# Substitutions in a nanobody against a clostridial carrier domain-containing protein

The target is a carrier domain-containing protein from Clostridia.

Target sequence: MVFEKLKEIFGRVMPQCDPATITMDSVLATDLGVDSLNMMLLAITVEDEFKIRFSSDAKLETVKDIVDYVEANAK

Starting nanobody, numbered sequentially rather than by an antibody scheme: QLQLVESGGGLVQAGGSMRLSCAASGSIETIASGWHRQAPGKQRELVAAIDDDGTYYDDSVKGRFTISRDNTKNTVYLQMNSLKVEDTAVYYCARLVYGGGWSFYWGQGTQVTVSS

The predicted pose of the binder on its target:
């Protein structure tokens, strides 16, 4: 399930983030504290895990936005 | 529509230096810029990144590589010194933009080959 794998990825990329607090509605920048540098690390980790590429039309504000993009684009 | 164009790659001897450039072909409000690399048979890794608050370097390149940017030229650079054979990879630049969410722009990649 994409969401469960995504929580695992958050734990790897952001060790200070408690995966148990993550919900689909979590706002990346404010609820989870993702900064621009961590966002770069998170993105390539997600891309490699799900074999996708985030294009410029991806607008990733919440966890749900990542899940929706992955589900629409993963093979 | 933004295009990122890398340049400066090529063949270099171990111990040598090389500077990569990444120019954007359009107007874009960049939050952060980064350089990634992918060696044959490996996953991509973030090599260096820069935003308004600071820089990031992978441990394998600290002290050897320097990321910088010139916002007047909309260009990001990677200065690579003391190159090693294990630095051989395709290097990609990336730009992180915010507008109703985080968005990414990726370059096509430039090959860097370090010979012994």
């Amino acid at each position: 399930m994409v969401f469960e794998k995504l929580k695992e990825i958050f734990g790897r990329v952001m060790p200070q983030c408690d995966p148990a607090t993550i919900t689909m509605d979590s706002v990346l920048a404010t609820d989870l504290g993702v900064d621009s540098l961590n966002m770069m690390l998170l993105a390539i980790t997600v891309e490699d895990e799900f074999k996708i590429r985030f294009s410029s039309d991806a607008k990733l504000e919440t966890v749900k936005d990542i899940v929706d993009y992955v589900e629409a684009n993963a093979k | 529509q933004l295009q990122l164009v890398e340049s400066g790659g090529g063949l270099v001897q171990a111990g040598g230096s090389m500077r990569l450039s990444c120019a954007a072909s359009g107007s874009i409000e960049t939050i952060a810029s980064g350089w990634h690399r992918q060696a044959p048979g490996k996953q991509r890794e973030l090599v260096a990144a820069i935003d308004d608050d600071g820089t990031y370097y992978d441990d394998s390149v600290k002290g050897r590589f320097t990321i910088s940017r010139d916002n007047t030229k909309n260009t990001v650079y990677l200065q690579m010194n003391s190159l090693k054979v294990e630095d051989t990879a395709v290097y990609y630049c990336a730009r992180l933009v915010y507008g109703g969410g985080w968005s990414f722009y990726w370059g096509q990649g430039t090959q860097v080959t370090v010979s012994s």

None of these binders has been made or tested, and all structures and binding effects are predictions.

## 1. Trp102Ile

In the binder's CDR3, Trp102 rests against target Ser36, Met39 and Leu60, and its backbone hydrogen-bonds to that of Leu60. What happens when isoleucine replaces it?

Predicted affinity hardly moves, so the starting sequence remains the working design. Ile102 keeps the Met39 contact and the backbone bond but gives up the other packing, while binder Tyr98 gains a hydrogen bond to target Glu61. The indole's extra bulk may contribute little.

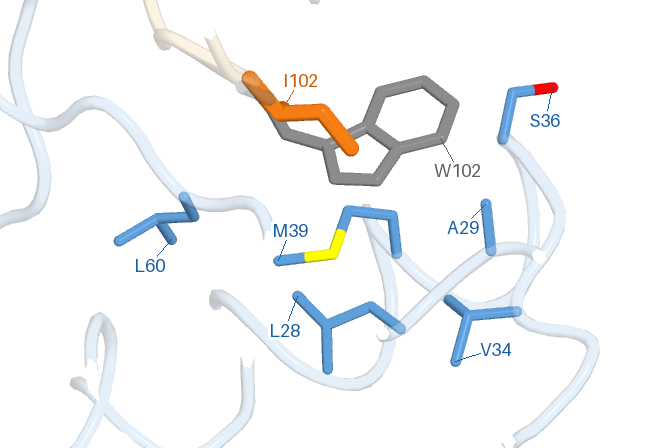
Trp102Ile, with the old side chain in gray, the new one in orange, and target residues including Ser36, Met39 and Leu60 in blue. The close-ups each come from a single predicted structure, whose polar contacts are dashed; only those that persist from model to model count as bonds in the text.

## 2. Gly34Ser

Gly34, in CDR1, only grazes target Met40. How does a serine fare here?

No real change in binding is expected, and glycine stays. Ser34 packs against Met40, but binder His36 loses target Ile44 and binder Trp106 loses its hydrogen bond to the target Phe54 backbone. These shifts may cancel.

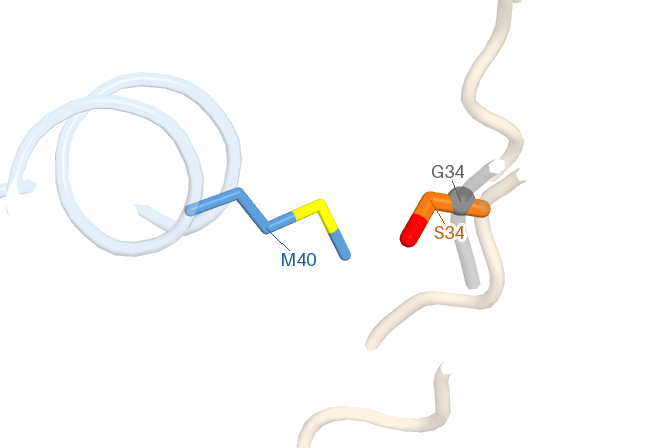
Gly34Ser beside target Met40.

## 3. Ser103Tyr

Ser103, in CDR3, hydrogen-bonds to target Lys59 and the backbone of Ala58. What does tyrosine do in its place?

The prediction is about level, and the substitution is set aside. Tyr103 lies against the same residues without the hydrogen bonds, suggesting that packing can stand in for polar contacts here.

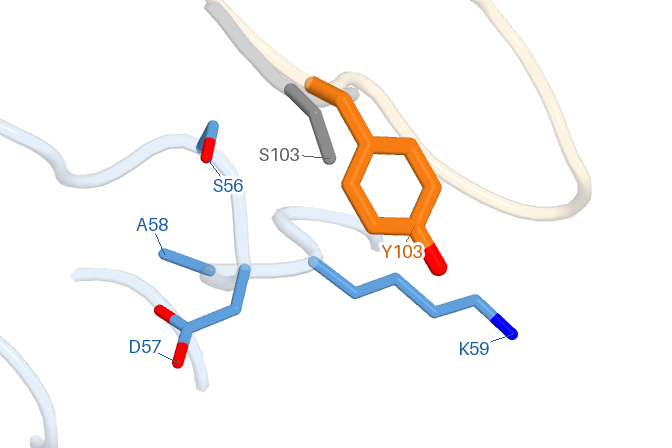
Ser103Tyr with target Ser56, Asp57, Ala58 and Lys59.

## 4. Ser103Pro

The same serine, bonded to target Ala58 and Lys59, sits between binder residues that pair with the target's backbone. What if it becomes proline?

The result is a large predicted loss, and serine is retained. Pro103 touches target Ser56, but the serine's hydrogen bonds disappear, as does the backbone bond between binder Trp102 and target Leu60. Proline's ring restricts the main chain and probably bends this stretch out of its pairing geometry.

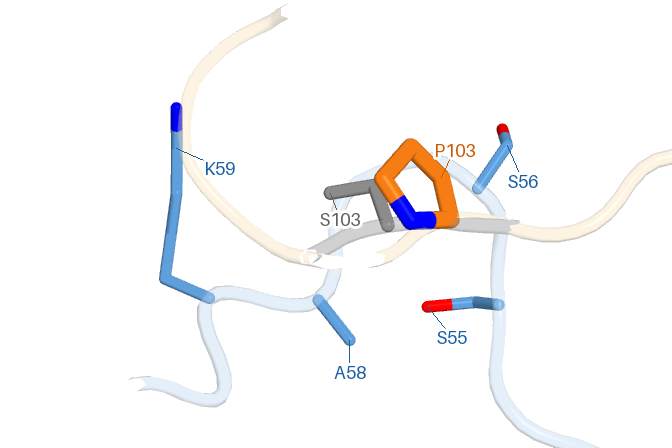
Ser103Pro with target Ser55, Ser56, Ala58 and Lys59.

## 5. Ala32Asn

Ala32, in CDR1, makes only glancing contact with target Ser36 and Met40. How does the longer, polar asparagine compare?

Expected affinity is much the same, so the working design is unchanged. Asn32 packs against both residues and hydrogen-bonds to Ser36. The cost of stripping water from its amide may offset these contacts.

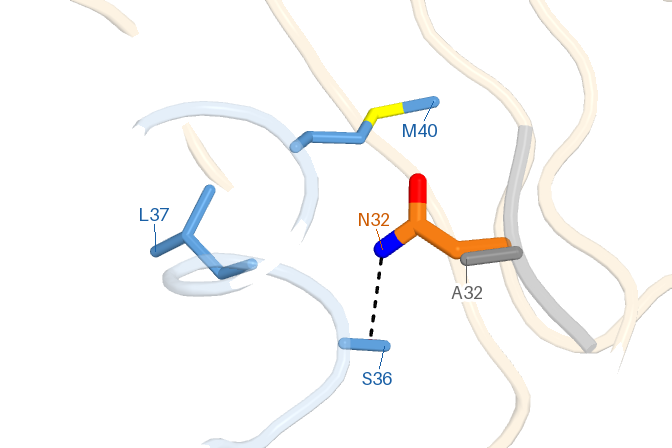
Ala32Asn near target Ser36, Leu37 and Met40.

## 6. Phe104Tyr

Phe104, in CDR3, lies on Met39, Met40 and Ala43 of a target helix and pairs with the backbone of target Ser56. What follows from adding tyrosine's hydroxyl?

Neither a gain nor a loss is predicted, and phenylalanine stays. Tyr104 trades target Met39 for Phe54 and preserves the other contacts. The aromatic ring and backbone bond, common to both versions, probably do the work.

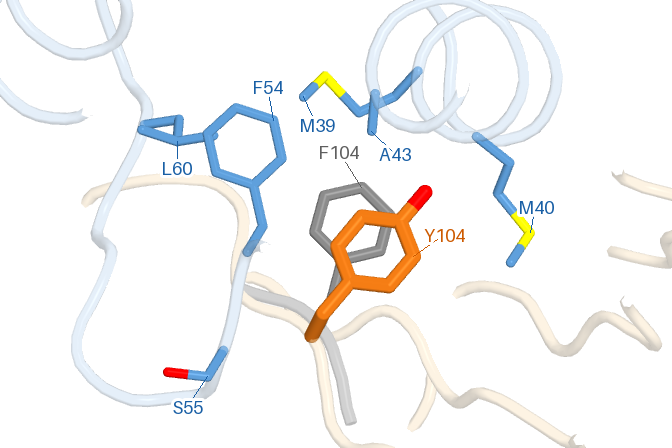
Phe104Tyr among target Met39, Met40, Ala43 and Phe54.

## 7. Leu96Met

Leu96, in CDR3, contacts target Ser36 and Met39. Does the more flexible methionine alter binding?

The substitution is neutral in the prediction and is not kept. Met96 reaches the same partners, so either of these similarly sized hydrophobic side chains seems adequate.

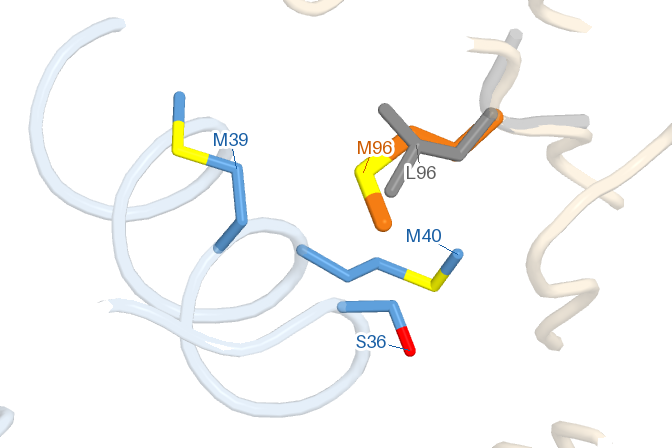
Leu96Met facing target Ser36, Met39 and Met40.

## 8. Trp102Tyr

Binder Trp102 still covers target Ser36, Met39 and Leu60. What comes of exchanging it for tyrosine?

This is expected to enhance affinity, and Tyr102 enters the working design. Its ring packs against target Leu28, Ala29 and Met39, and its hydroxyl bonds to the backbone of target Val34. Backbone pairing with Leu60 survives, and binder Tyr98 now reaches Ala29 too. The likely advantage is a ring suited to hydrophobic surroundings, tipped with a polar group that finds a partner neither tryptophan nor isoleucine engages.

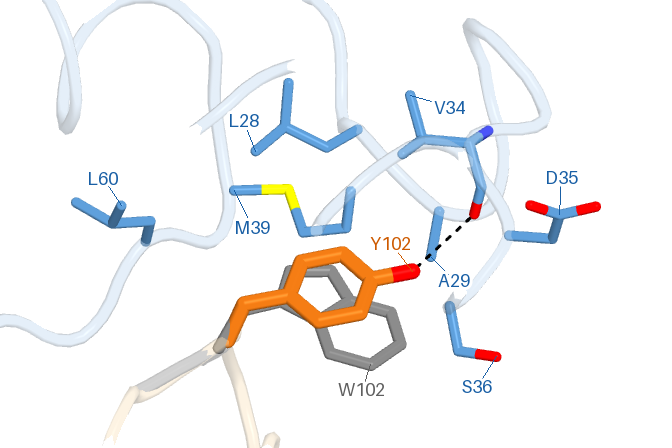
Trp102Tyr among target Leu28, Ala29, Val34, Met39 and Leu60.

## 9. Asp53Gly

Asp53, in CDR2, has no lasting contact with the target. Does reducing it to glycine matter?

Predicted binding holds steady, and aspartate is retained. Gly53 does not engage the target either. A few contacts shift elsewhere, but this side chain appears to contribute little.

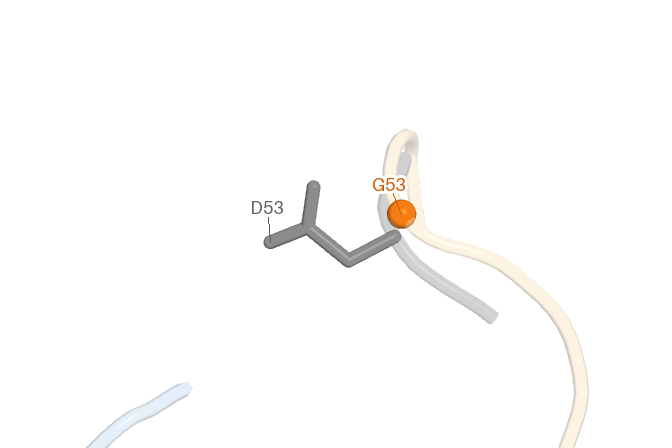
Asp53Gly, with no target residue near enough to be drawn.

## 10. Ala32Gly

Binder Ala32 brushes target Ser36 and Met40. What is the effect of removing its methyl group to leave glycine?

A predicted gain follows, and Gly32 is carried forward with Tyr102. Glycine itself scarcely meets Met40. Elsewhere, binder Leu46 picks up target Met40, and binder Phe104 exchanges Met40 for target Phe54. These contacts do not clearly explain the gain, though glycine may let the loop settle in a way that alanine and asparagine do not.

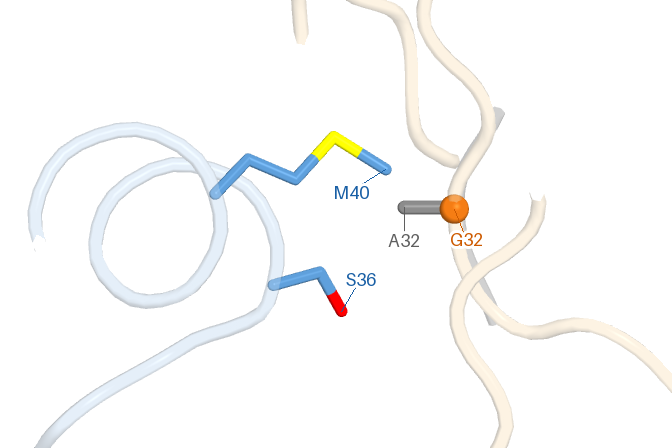
Ala32Gly near target Ser36 and Met40.

## 11. Tyr102Arg

Binder Tyr102 now nestles among target Leu28, Ala29, Val34 and Met39, with hydrogen bonds to the backbones of Val34 and Leu60. How does arginine fare there?

It is expected to reduce affinity sharply, so tyrosine stays. The variant yields no reliable bound structure from which to read contacts. Plausibly, a site that accommodates tyrosine, tryptophan and isoleucine is too hydrophobic for a charged guanidinium group.

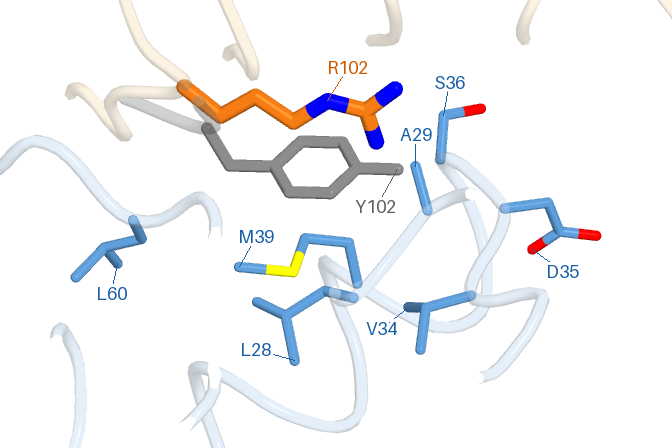
Tyr102Arg with target Leu28, Ala29, Val34, Met39 and Leu60.

## 12. Gly100Tyr

Gly100, in CDR3, skims target Lys59 and Glu61. What does a tyrosine bring to this position?

It brings a predicted loss and is dropped. The ring makes no firmer contact with either residue, and the backbone of binder Gly99 loses its hydrogen bond to Lys59. The loop may depend on a conformation that glycine adopts more easily.

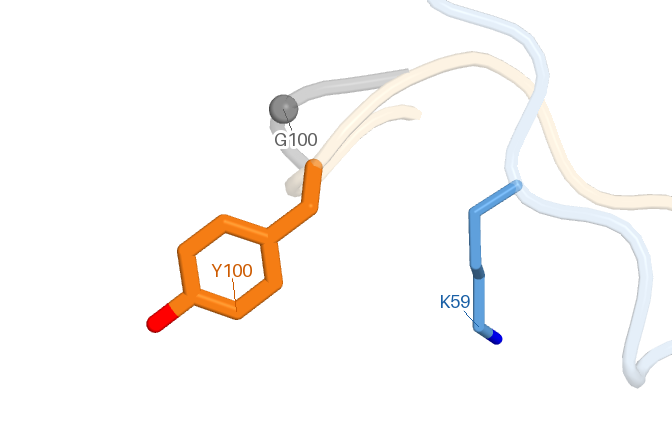
Gly100Tyr beside target Lys59.

## 13. Gly34Glu

Binder Gly34 remains at the fringe of target Met40. What happens with glutamate in its place?

Affinity is expected to fall, and the working design keeps glycine. Glu34 packs against Met40, while binder Leu46 loses that contact. Binder Asp51 stops packing against target Ser36 and Leu37, although it gains a hydrogen bond to Ser36. Since serine is tolerated, a likely cost is the negative charge beside a nonpolar methionine.

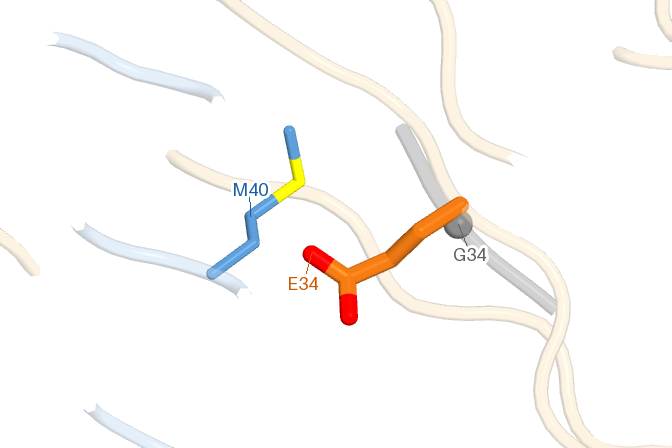
Gly34Glu next to target Met40.

## 14. Gly34Phe

Suppose the same glycine, with its faint contact to target Met40, becomes phenylalanine. How does binding respond?

The prediction shows no appreciable difference, and glycine remains. Phe34 lies against target Ser36 and Met40, and binder Leu46 again loses Met40. Tolerance of so large a ring suggests that glutamate's trouble is charge rather than size.

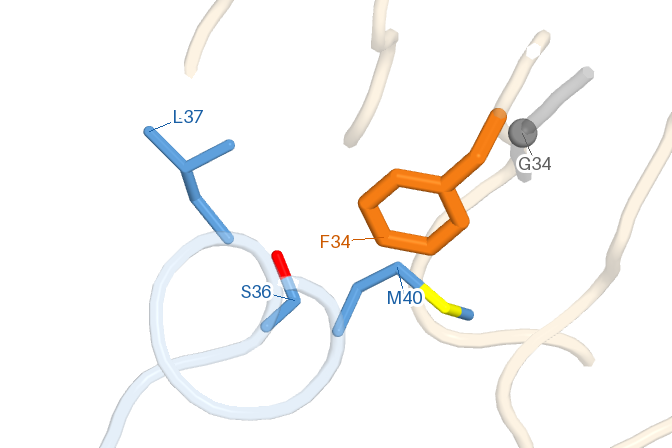
Gly34Phe with target Ser36, Leu37 and Met40.

## 15. Tyr56Leu

Binder Tyr56, in CDR2, leans on target Leu41. What if leucine takes its place?

The two versions are expected to bind about equally, so tyrosine is kept. Leu56 contacts target Leu37 instead, apparently a fair exchange of one hydrophobic partner for another along the helix.

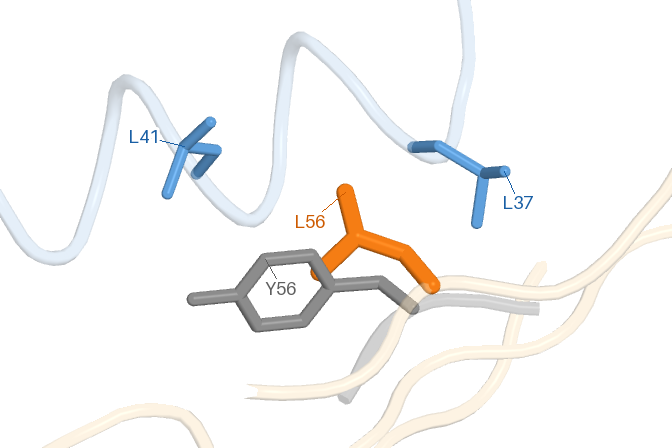
Tyr56Leu near target Leu37 and Leu41.

## 16. Ser103Asn

In the working design, Ser103 hydrogen-bonds to the backbone of target Ala58. How does asparagine compare?

Predicted affinity is essentially unchanged, and the substitution is not adopted. Asn103 bonds to the backbones of both target Ser56 and Ala58. The added bond may simply replace one to water, with little net benefit.

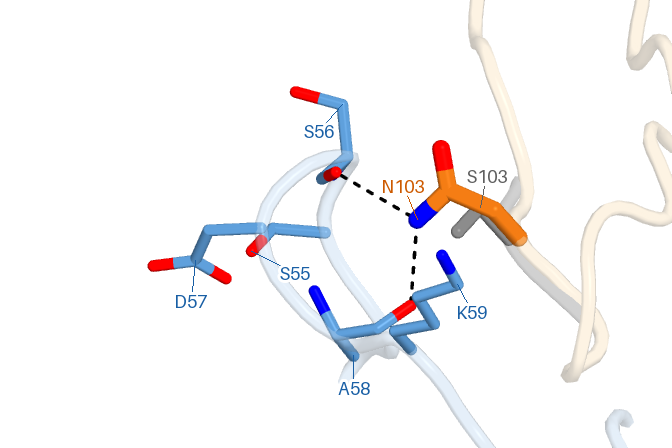
Ser103Asn along the target loop from Ser55 to Lys59.

## 17. Ser103Ile

Binder Ser103 still bonds to the target Ala58 backbone. What results from substituting the branched, nonpolar isoleucine?

The outcome is a predicted gain, and Ile103 joins the working design. It gives up the hydrogen bond and packs against target Ser56 and Lys59. Beta-branched residues favor an extended backbone, so isoleucine may steady the stretch that pairs with the target while covering nearby surface. That would fit the neutral results for tyrosine and asparagine and the loss with proline. The shifts elsewhere in the interface also occur with asparagine, so they are unlikely to be the cause.

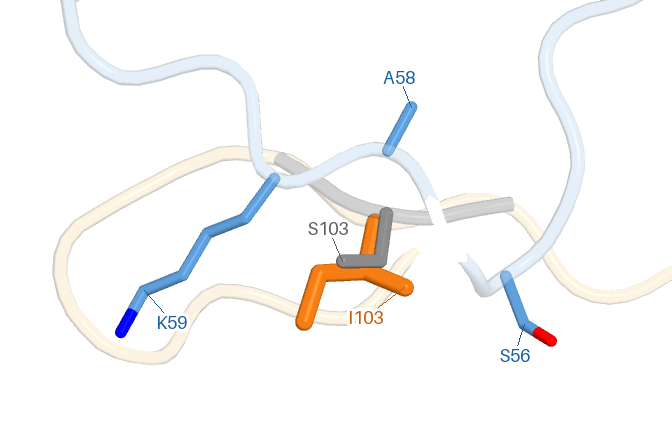
Ser103Ile with target Ser56, Ala58 and Lys59.

## 18. Asp51Gly

Asp51, in CDR2, hydrogen-bonds to target Ser36 and packs against Ser36 and Leu37. What does a change to glycine do?

It leaves expected affinity about where it is, and aspartate stays. Gly51 has little contact with either residue, but the backbone of binder Ile31 now hydrogen-bonds to Ser36, which may compensate.

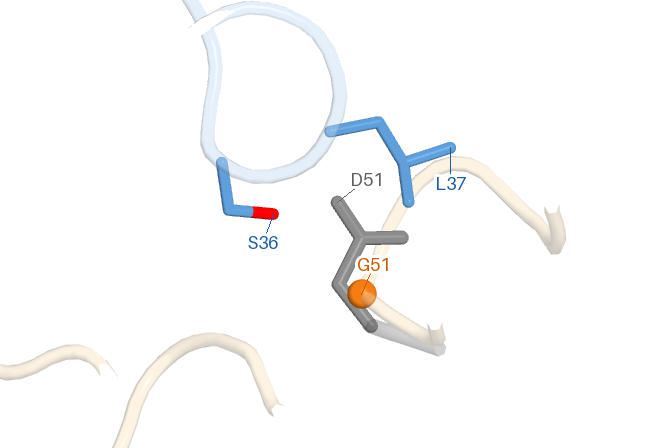
Asp51Gly beside target Ser36 and Leu37.

## The resulting design and what the target wants

The best design carries Ala32Gly, Trp102Tyr and Ser103Ile, which together give a large predicted gain over the start and a confidently modelled interface.

Final sequence: QLQLVESGGGLVQAGGSMRLSCAASGSIETIGSGWHRQAPGKQRELVAAIDDDGTYYDDSVKGRFTISRDNTKNTVYLQMNSLKVEDTAVYYCARLVYGGGYIFYWGQGTQVTVSS

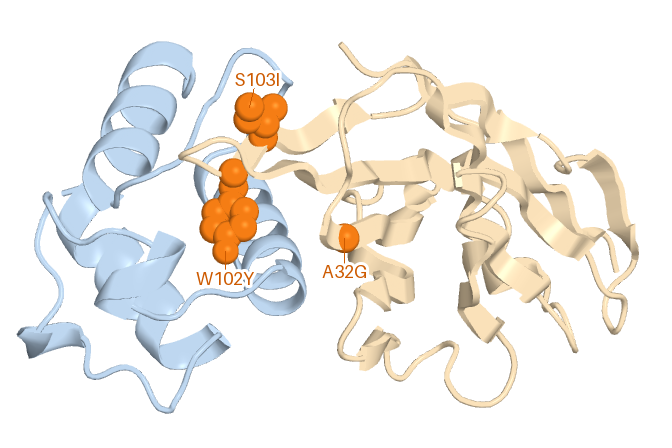
The whole final complex, with the target in pale blue, the binder in pale orange and the side chains that differ from the start as orange spheres.

The predictions favor a CDR3 that pairs backbone to backbone with the target, binder position 102 with target Leu60 and position 104 with target Ser56. Tyrosine is preferred at 102, where it meets target Leu28, Ala29 and Met39 and bonds to the Val34 backbone. Isoleucine does best at 103. Either phenylalanine or tyrosine serves at 104, over target Met40 and Ala43, and either leucine or methionine at 96.

The modelled interface extends into the framework, whose residues are not varied here. Binder Leu46 covers target Met40, Leu41 and Ile44, while binder Trp106 lies against target Arg53 and bonds to the target Phe54 backbone.

Glycine is favored at binder positions 32 and 100, whereas 51, 53 and 56 tolerate the substitutions tried. The predictions argue most strongly against arginine at 102 and proline at 103, and also against glutamate at 34 and tyrosine at 100. Overall, they favor keeping new charges off the hydrophobic surface around target Met39 and Met40 and preserving the shape of the CDR3 backbone.